# Shaping a nanobody against a DUF473 protein

How does a binder grip a surface where oily side chains sit beside negative charges? This site, on a DUF473 domain-containing protein from Methanotorris, mixes nonpolar residues, aspartates and exposed backbone along its strands and loops. The structures and binding effects described here are computed, and none has been measured.

Target sequence: MRIIALAGISPHALSELIKNHIKTLNLKSADNLLALKSVDVGDFVFITSVVKDDIIPGTEGIIGRIRKISIIHQKTPPEVSEERECVVGKVQIEMIGFGTCVDIAEMEVLSPLILDVVMKSIY

Starting nanobody: QVQLQESGGGLVQAGGSLRLSCAASGSISSSRTWTWYRQAPGKQREWVATMLDDGTTYYASSVEGRFTLSRDNAKNTVYLQMNSLKPEDTAVYYCNLYQNKKRYWGQGTQVTVSS

The two are predicted to dock like this:
Amino acid sequence: MRIIALAGISPHALSELIKNHIKTLNLKSADNLLALKSVDVGDFVFITSVVKDDIIPGTEGIIGRIRKISIIHQKTPPEVSEERECVVGKVQIEMIGFGTCVDIAEMEVLSPLILDVVMKSIY
Amino acid sequence: QVQLQESGGGLVQAGGSLRLSCAASGSISSSRTWTWYRQAPGKQREWVATMLDDGTTYYASSVEGRFTLSRDNAKNTVYLQMNSLKPEDTAVYYCNLYQNKKRYWGQGTQVTVSS
């Protein structure tokens, strides 16, 4: 299956997703926010703790389905930096199973990472 | 730079067999992944099979049990043995090599399975 990747997700968040079968991720990285702009509710995503640049054929991850998605604009507190706007993507993921990346279908800079993935097991 | 050359395509009757080859030339890494794709007229390109660097193989469900990957590392060549061919297997087959964060494509080879 051809699927968009959410990369660099904390091992703790992955562990909670496996345990609870559903979890809301808070995404702040430019790469993951770009990925969220390319998906809709009902789409599948490949979720891994491996960072985008280190994903290769053989990388394993969670296959999840998007249940809810929202993008929230927040202002950075003044003492941290001047006049900064911060974007947070909130995505609720239902766990479907585990998968393995078998190829990198799209890996252009400033584009979502698109993988070809084989389902290893349905949860 | 890497160049890929597919061969072994052709016309075959249903139930027949073909062996596709993909030979790589140029700067070949010891860490490489081979993938076959196919594209039928009017359809999106479809993943067929992958051989990881360690030799582990994965197959699309539509070809599993009928298609087999093998390789000859001395010749920098991957093979796709296609048995029990069906008209639905008719497509242009593309070889893909992934190494050093780059993908390389062959020009494709036509496979036509008549009923």

Numbering runs sequentially along each chain, without an antibody scheme. Every swap is in the binder, whose binding loops are CDR1, CDR2 and CDR3. Each step builds on the best design so far and is compared with it.

## Step 1: S31N

S31 in CDR1 makes no steady target contact. Does asparagine matter here?

Prediction: The modelled interaction holds about level. N31 also makes no steady contact, and serine stays.

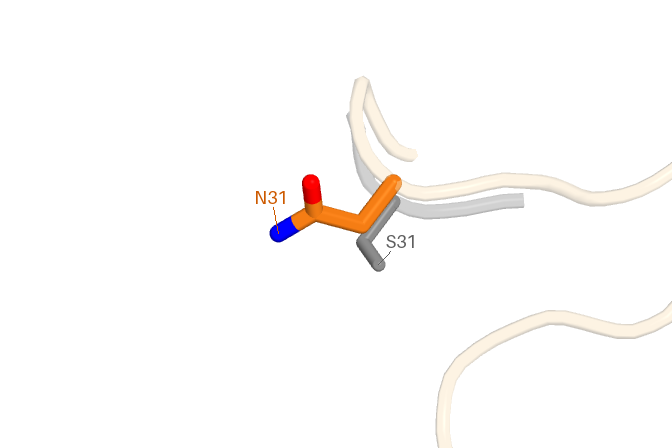
S31N, with no target residue near enough to draw; close-ups show old side chains in gray, new ones in orange and target residues in blue. Throughout, dashed lines are the polar contacts of just the one model drawn; the text follows the consensus of the predictions, so the two can differ.

## Step 2: T33Y, K101F, R103F

T33 in CDR1 touches target P57. In CDR3, K101 hydrogen-bonds to target D53's backbone, while R103 forms a salt bridge with target D103 and contacts I104, A105 and M107. What do three aromatic rings do?

Prediction: The modelled interaction gets far weaker, with no reliable pose. Losing positive charges beside an acidic surface may contribute.

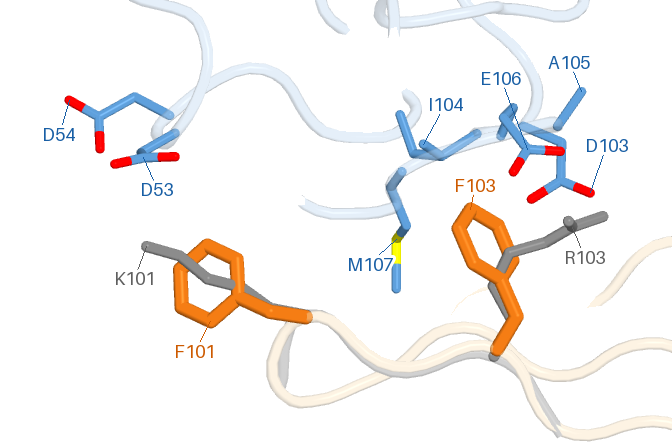
R103F and K101F overlaid on the earlier pose, near target D53, D54 and D103.

## Step 3: Y58L

Y58 in CDR2 lies against target T100, V102 and V118. Can leucine do the same job?

Prediction: The modelled interaction becomes much weaker, and the binder's placement is uncertain. Leucine is oily but probably lacks the ring's breadth.

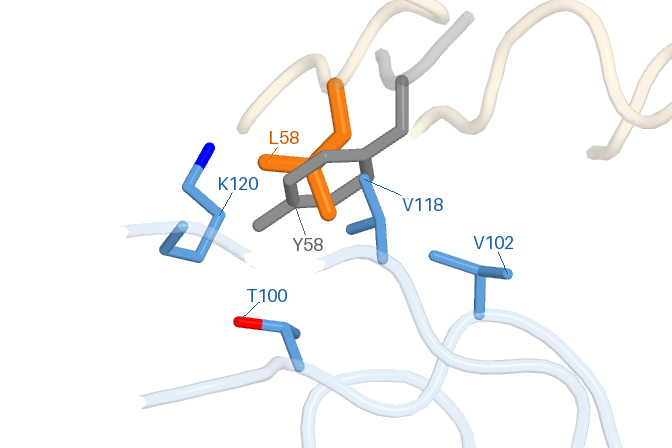
Y58L beside target T100, V102 and V118.

## Step 4: T33I, L52F, R103Q

Binder T33 and CDR2's L52 share target P57, L52 also touches G58, and binder R103 pairs with target D103. What follows from more bulk and less charge?

Prediction: A far weaker modelled interaction results, without a dependable pose. Crowding or the lost charge could be responsible.

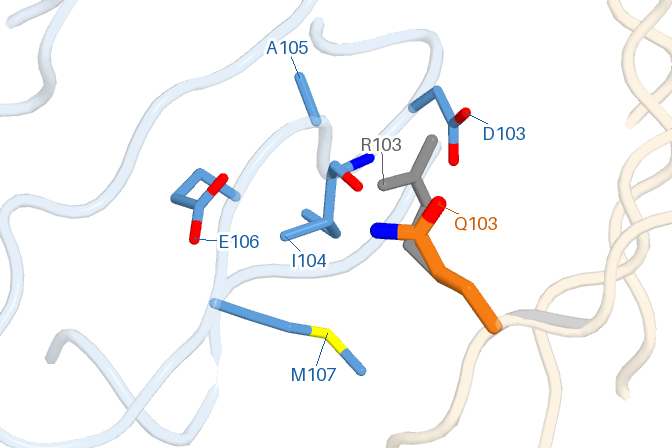
R103Q overlaid on the earlier pose, near target D103, I104 and A105.

## Step 5: Y98P

Y98 in CDR3 rests on target I56, P57, I104 and M107. How does proline fare?

Prediction: The modelled interaction gets much weaker, and no clear pose emerges. Proline likely covers too little of this nonpolar patch and may distort the loop.

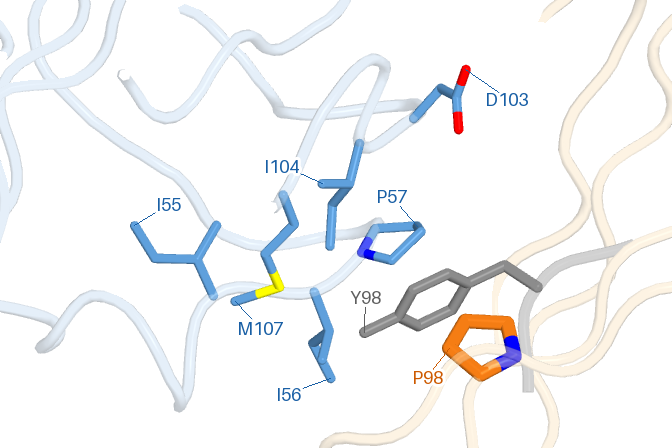
Y98P near target I56, P57, I104 and M107.

## Step 6: T33S, Y98F

Binder T33 touches target P57, part of the patch under Y98. What happens when T33 sheds a methyl and Y98 a hydroxyl?

Prediction: The modelled interaction gets stronger, and both swaps carry forward. S33 still touches target P57, while F98 keeps I56, P57 and I104 but loses M107. These contacts do not explain the gain.

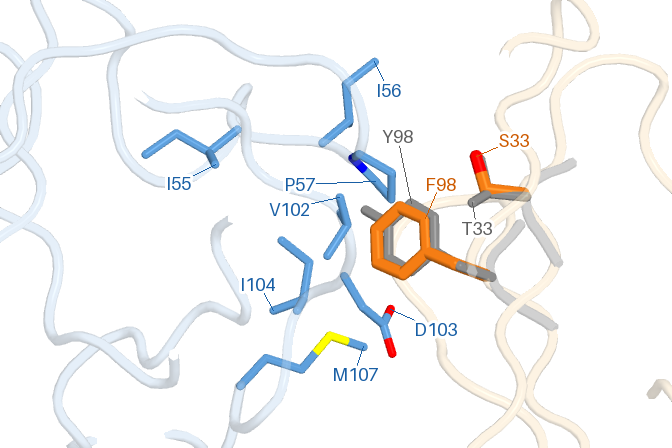
Y98F and T33S around target I56, P57 and I104.

## Step 7: S31D, F98Y

Binder S31 has no steady partner, and F98 covers target I56, P57 and I104. What comes of adding an acid and restoring tyrosine?

Prediction: The modelled interaction gets weaker, so neither swap stays. Y98 regains target M107, and D31 finds no partner. Long-range repulsion from the target's aspartates is possible but unproven.

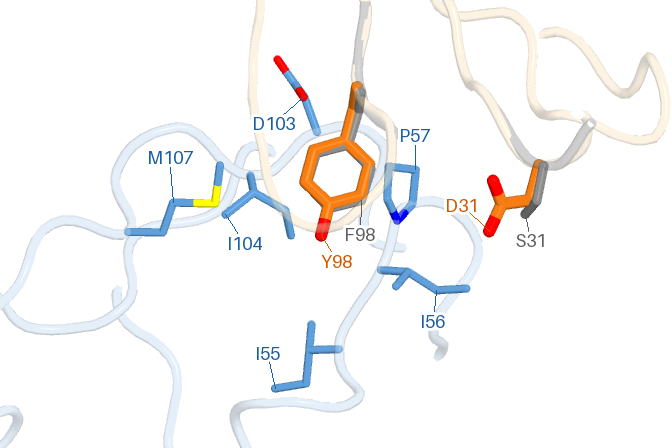
F98Y and S31D, with target I56, P57, I104 and M107.

## Step 8: D53P, F98Y, R103K

The binder's own D53, in CDR2, has no steady contact, and F98 sits on the nonpolar patch. R103 now touches target I104, A105 and M107 without a salt bridge. How do proline, tyrosine and lysine combine?

Prediction: The modelled interaction grows stronger, and all three swaps are kept. K103 forms a salt bridge with target D103, bonds to I104's backbone and touches M107. Y98 also reaches M107, while P53 has no steady contact. The charge pair may help, though no swap is isolated.

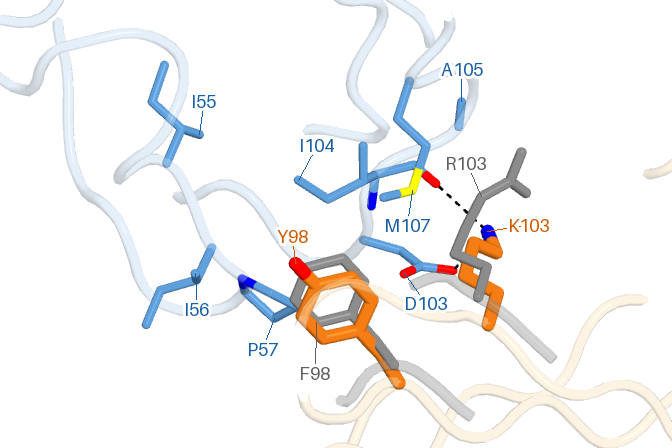
F98Y and R103K near target D103, I104 and M107.

## Step 9: S31N

Binder S31 still lacks a steady contact. Does asparagine behave differently in this updated design?

Prediction: Little changes in the modelled interaction. N31 again engages nothing steadily, and serine remains.

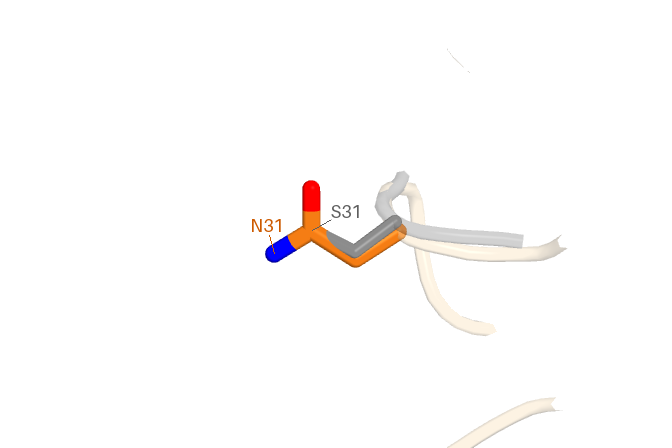
S31N, with no target residue close enough to show.

## Step 10: T50V, Y58R, Y98W

T50 in CDR2 touches target V102 and hydrogen-bonds to its backbone. Binder Y58 covers the target's valines, and Y98 the patch around I104. How does changing all three play out?

Prediction: The modelled interaction is far weaker, with no trustworthy pose. Valine cannot make the side-chain hydrogen bond, arginine brings charge to oily residues and tryptophan adds bulk, so any could be responsible.

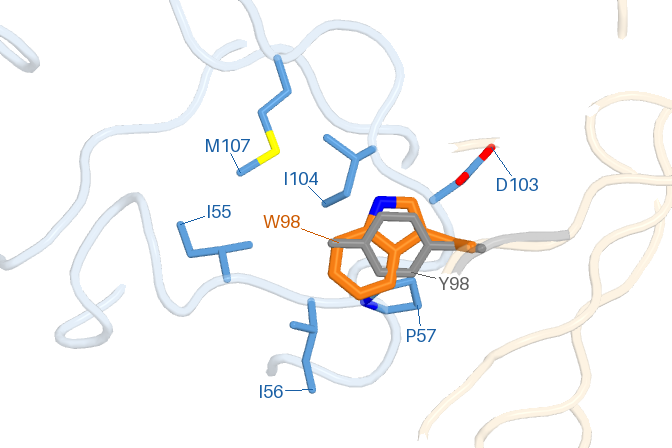
Y98W near target I56, P57, I104 and M107.

## Step 11: L52N

Binder L52 leans on target P57 and G58. Does a polar residue of similar size suit them?

Prediction: The modelled interaction gets much weaker, leaving the pose unresolved. Proline and glycine offer no polar side chain, so leucine's oily surface probably fits better.

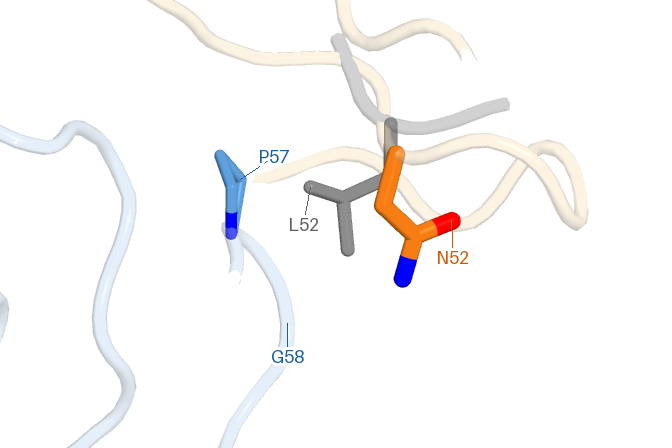
L52N beside target P57 and G58.

## Step 12: N96T

N96 in CDR3 only grazes target D103. What does threonine change?

Prediction: The modelled interaction gets stronger, and T96 joins the best design so far. It too only brushes target D103, but binder K103 now nestles against that aspartate and leaves M107. The benefit may therefore be indirect.

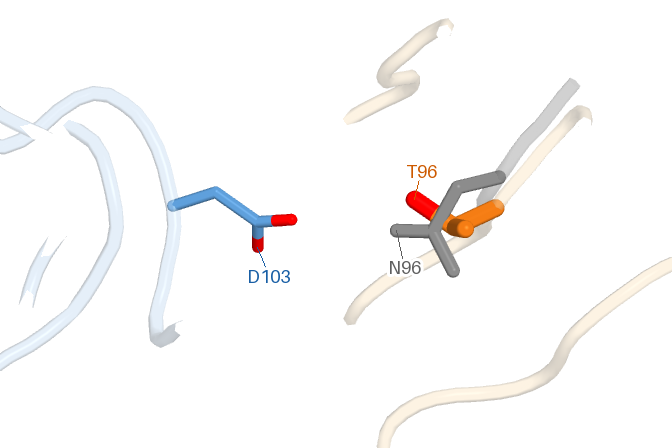
N96T beside target D103.

## Step 13: S33A, L52Y

Binder S33 and L52 both meet target P57, and L52 also meets G58. What if one loses a hydroxyl and the other gains a ring?

Prediction: A much weaker modelled interaction follows, with no settled pose. Tyrosine may crowd this target loop, though alanine's part is unknown.

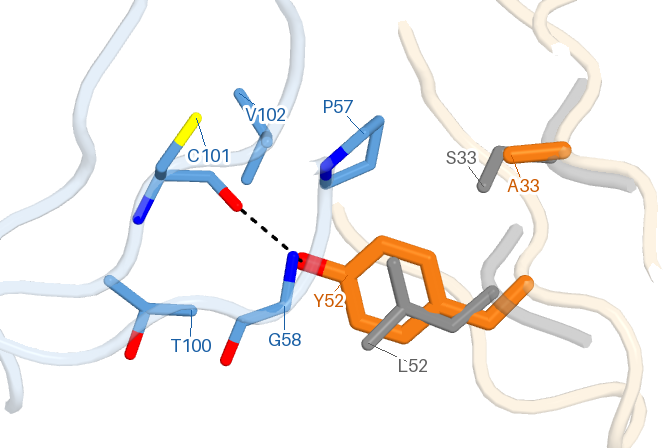
L52Y and S33A near target P57, G58 and V102.

## Step 14: Y98R, K101R

Binder Y98 covers the nonpolar patch, and K101 bonds to target D53's backbone. How do two arginines fare near the aspartates?

Prediction: The modelled interaction gets weaker. R98 pairs with target D103 and keeps P57 and I104 but loses I56 and M107. R101 keeps its backbone bond and pairs with target D54, while binder K103 stops packing against target D103. The new salt bridges apparently fail to repay the lost packing.

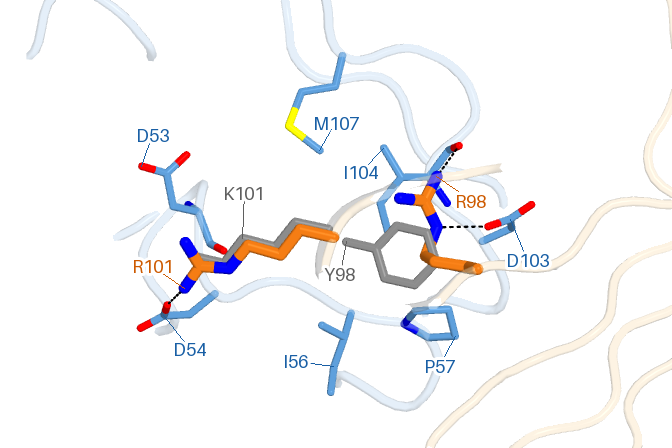
Y98R and K101R near target D53, D54, D103 and I104.

## Step 15: Y58V, K103N

Binder Y58 spans target T100, V102 and V118, while K103 pairs with target D103. What do shorter, neutral side chains achieve?

Prediction: The modelled interaction becomes far weaker, and the pose shifts. V58 loses target T100, and N103 offers D103 a hydrogen bond in place of a salt bridge. Binder T35, Y98 and K101 also lose contacts, suggesting that the disruption spreads.

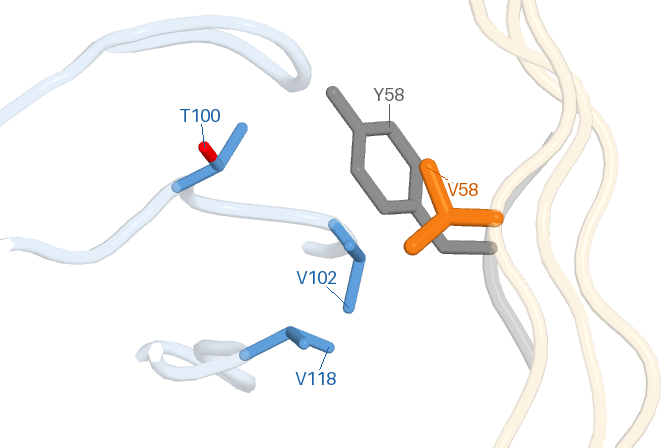
Y58V beside target T100, V102 and V118.

## Step 16: T50R

Binder T50 holds target V102 through packing and a backbone hydrogen bond. What does arginine make of this spot?

Prediction: The modelled interaction gets far weaker, and no convincing pose appears. The long, charged side chain probably cannot fit where threonine meets the strand.

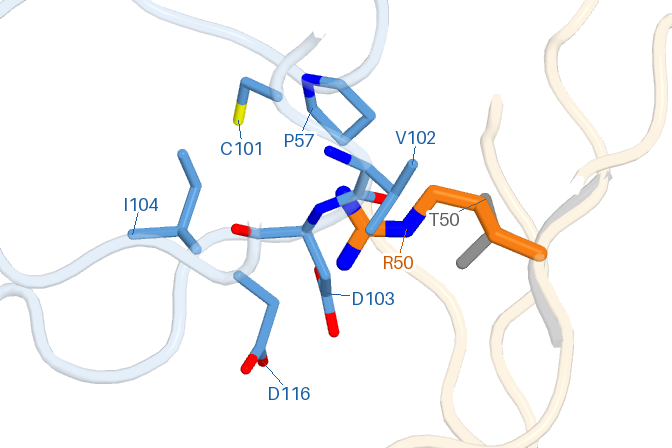
T50R overlaid on the earlier pose, near target V102, D103 and D116.

## Step 17: Y58I, K101Y

Binder Y58 covers target T100, V102 and V118, and K101 bonds to target D53's backbone. Can isoleucine and tyrosine take over?

Prediction: Here the modelled interaction is much weaker. I58 keeps the target's valines but misses T100, and Y101 merely skims target D53, D54 and M107. Both reduced coverage and the lost hydrogen bond may count.

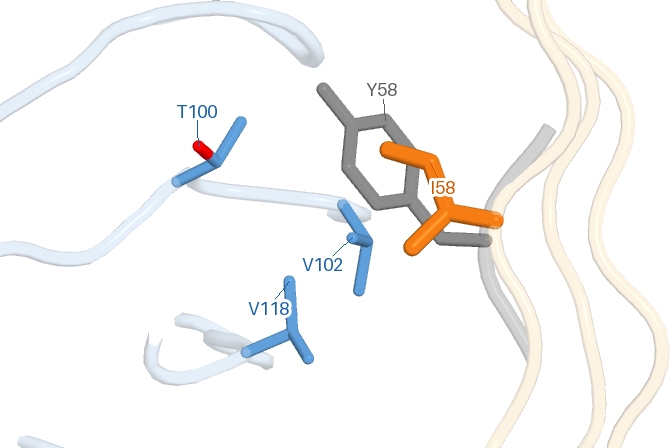
Y58I beside target T100, V102 and V118.

## Step 18: L52W, Y98T, K103M

Binder L52 and Y98 both touch target P57, and K103 pairs with target D103. What results from enlarging the first, shrinking the second and neutralizing the third?

Prediction: The modelled interaction gets far weaker, and the pose is doubtful. Crowding, lost ring contact and lost charge are all plausible causes.

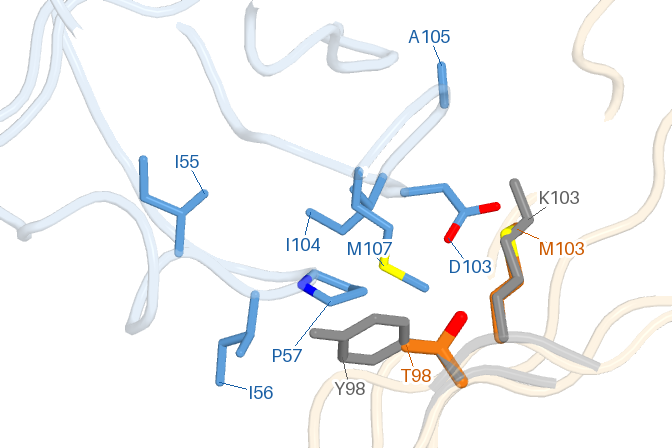
Y98T and K103M overlaid on the earlier pose, near target P57, D103 and I104.

## The resulting design

The best design overall comes from step 12 and carries T33S, D53P, N96T and R103K. Its modelled interaction is far stronger than the starting design's, and its interface is predicted with confidence.

Final nanobody: QVQLQESGGGLVQAGGSLRLSCAASGSISSSRSWTWYRQAPGKQREWVATMLPDGTTYYASSVEGRFTLSRDNAKNTVYLQMNSLKPEDTAVYYCTLYQNKKKYWGQGTQVTVSS

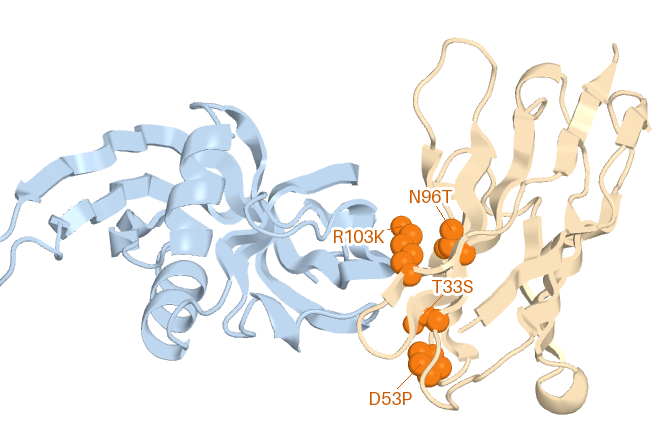
The whole final complex, with the target pale blue, the binder pale orange and side chains that differ from the start as orange spheres.

## What this target wants

The predictions favor aromatic rings on the nonpolar patches: binder Y58 across target T100, V102 and V118, and tyrosine or phenylalanine at binder 98 over target I56, P57 and I104. They also favor leucine at binder 52 against target P57 and G58, a small neighbor at 33, and threonine at 50 to bond with target V102's backbone.

Around the aspartates, they favor binder K103 paired with target D103, T96 nearby, and K101 reaching target D53's backbone. Framework Y37 hydrogen-bonds to target D103 and D116, and framework W47 touches V102, D116 and V118, though neither is varied here.

The clearest swaps to avoid are Y58L, Y98P, L52N and T50R, each of which greatly weakens the modelled interaction alone. Rings at binder 52 and neutral residues at 101 or 103 also fare poorly, though they appear only in combinations. Extra salt bridges seem a poor trade for well-fitted packing.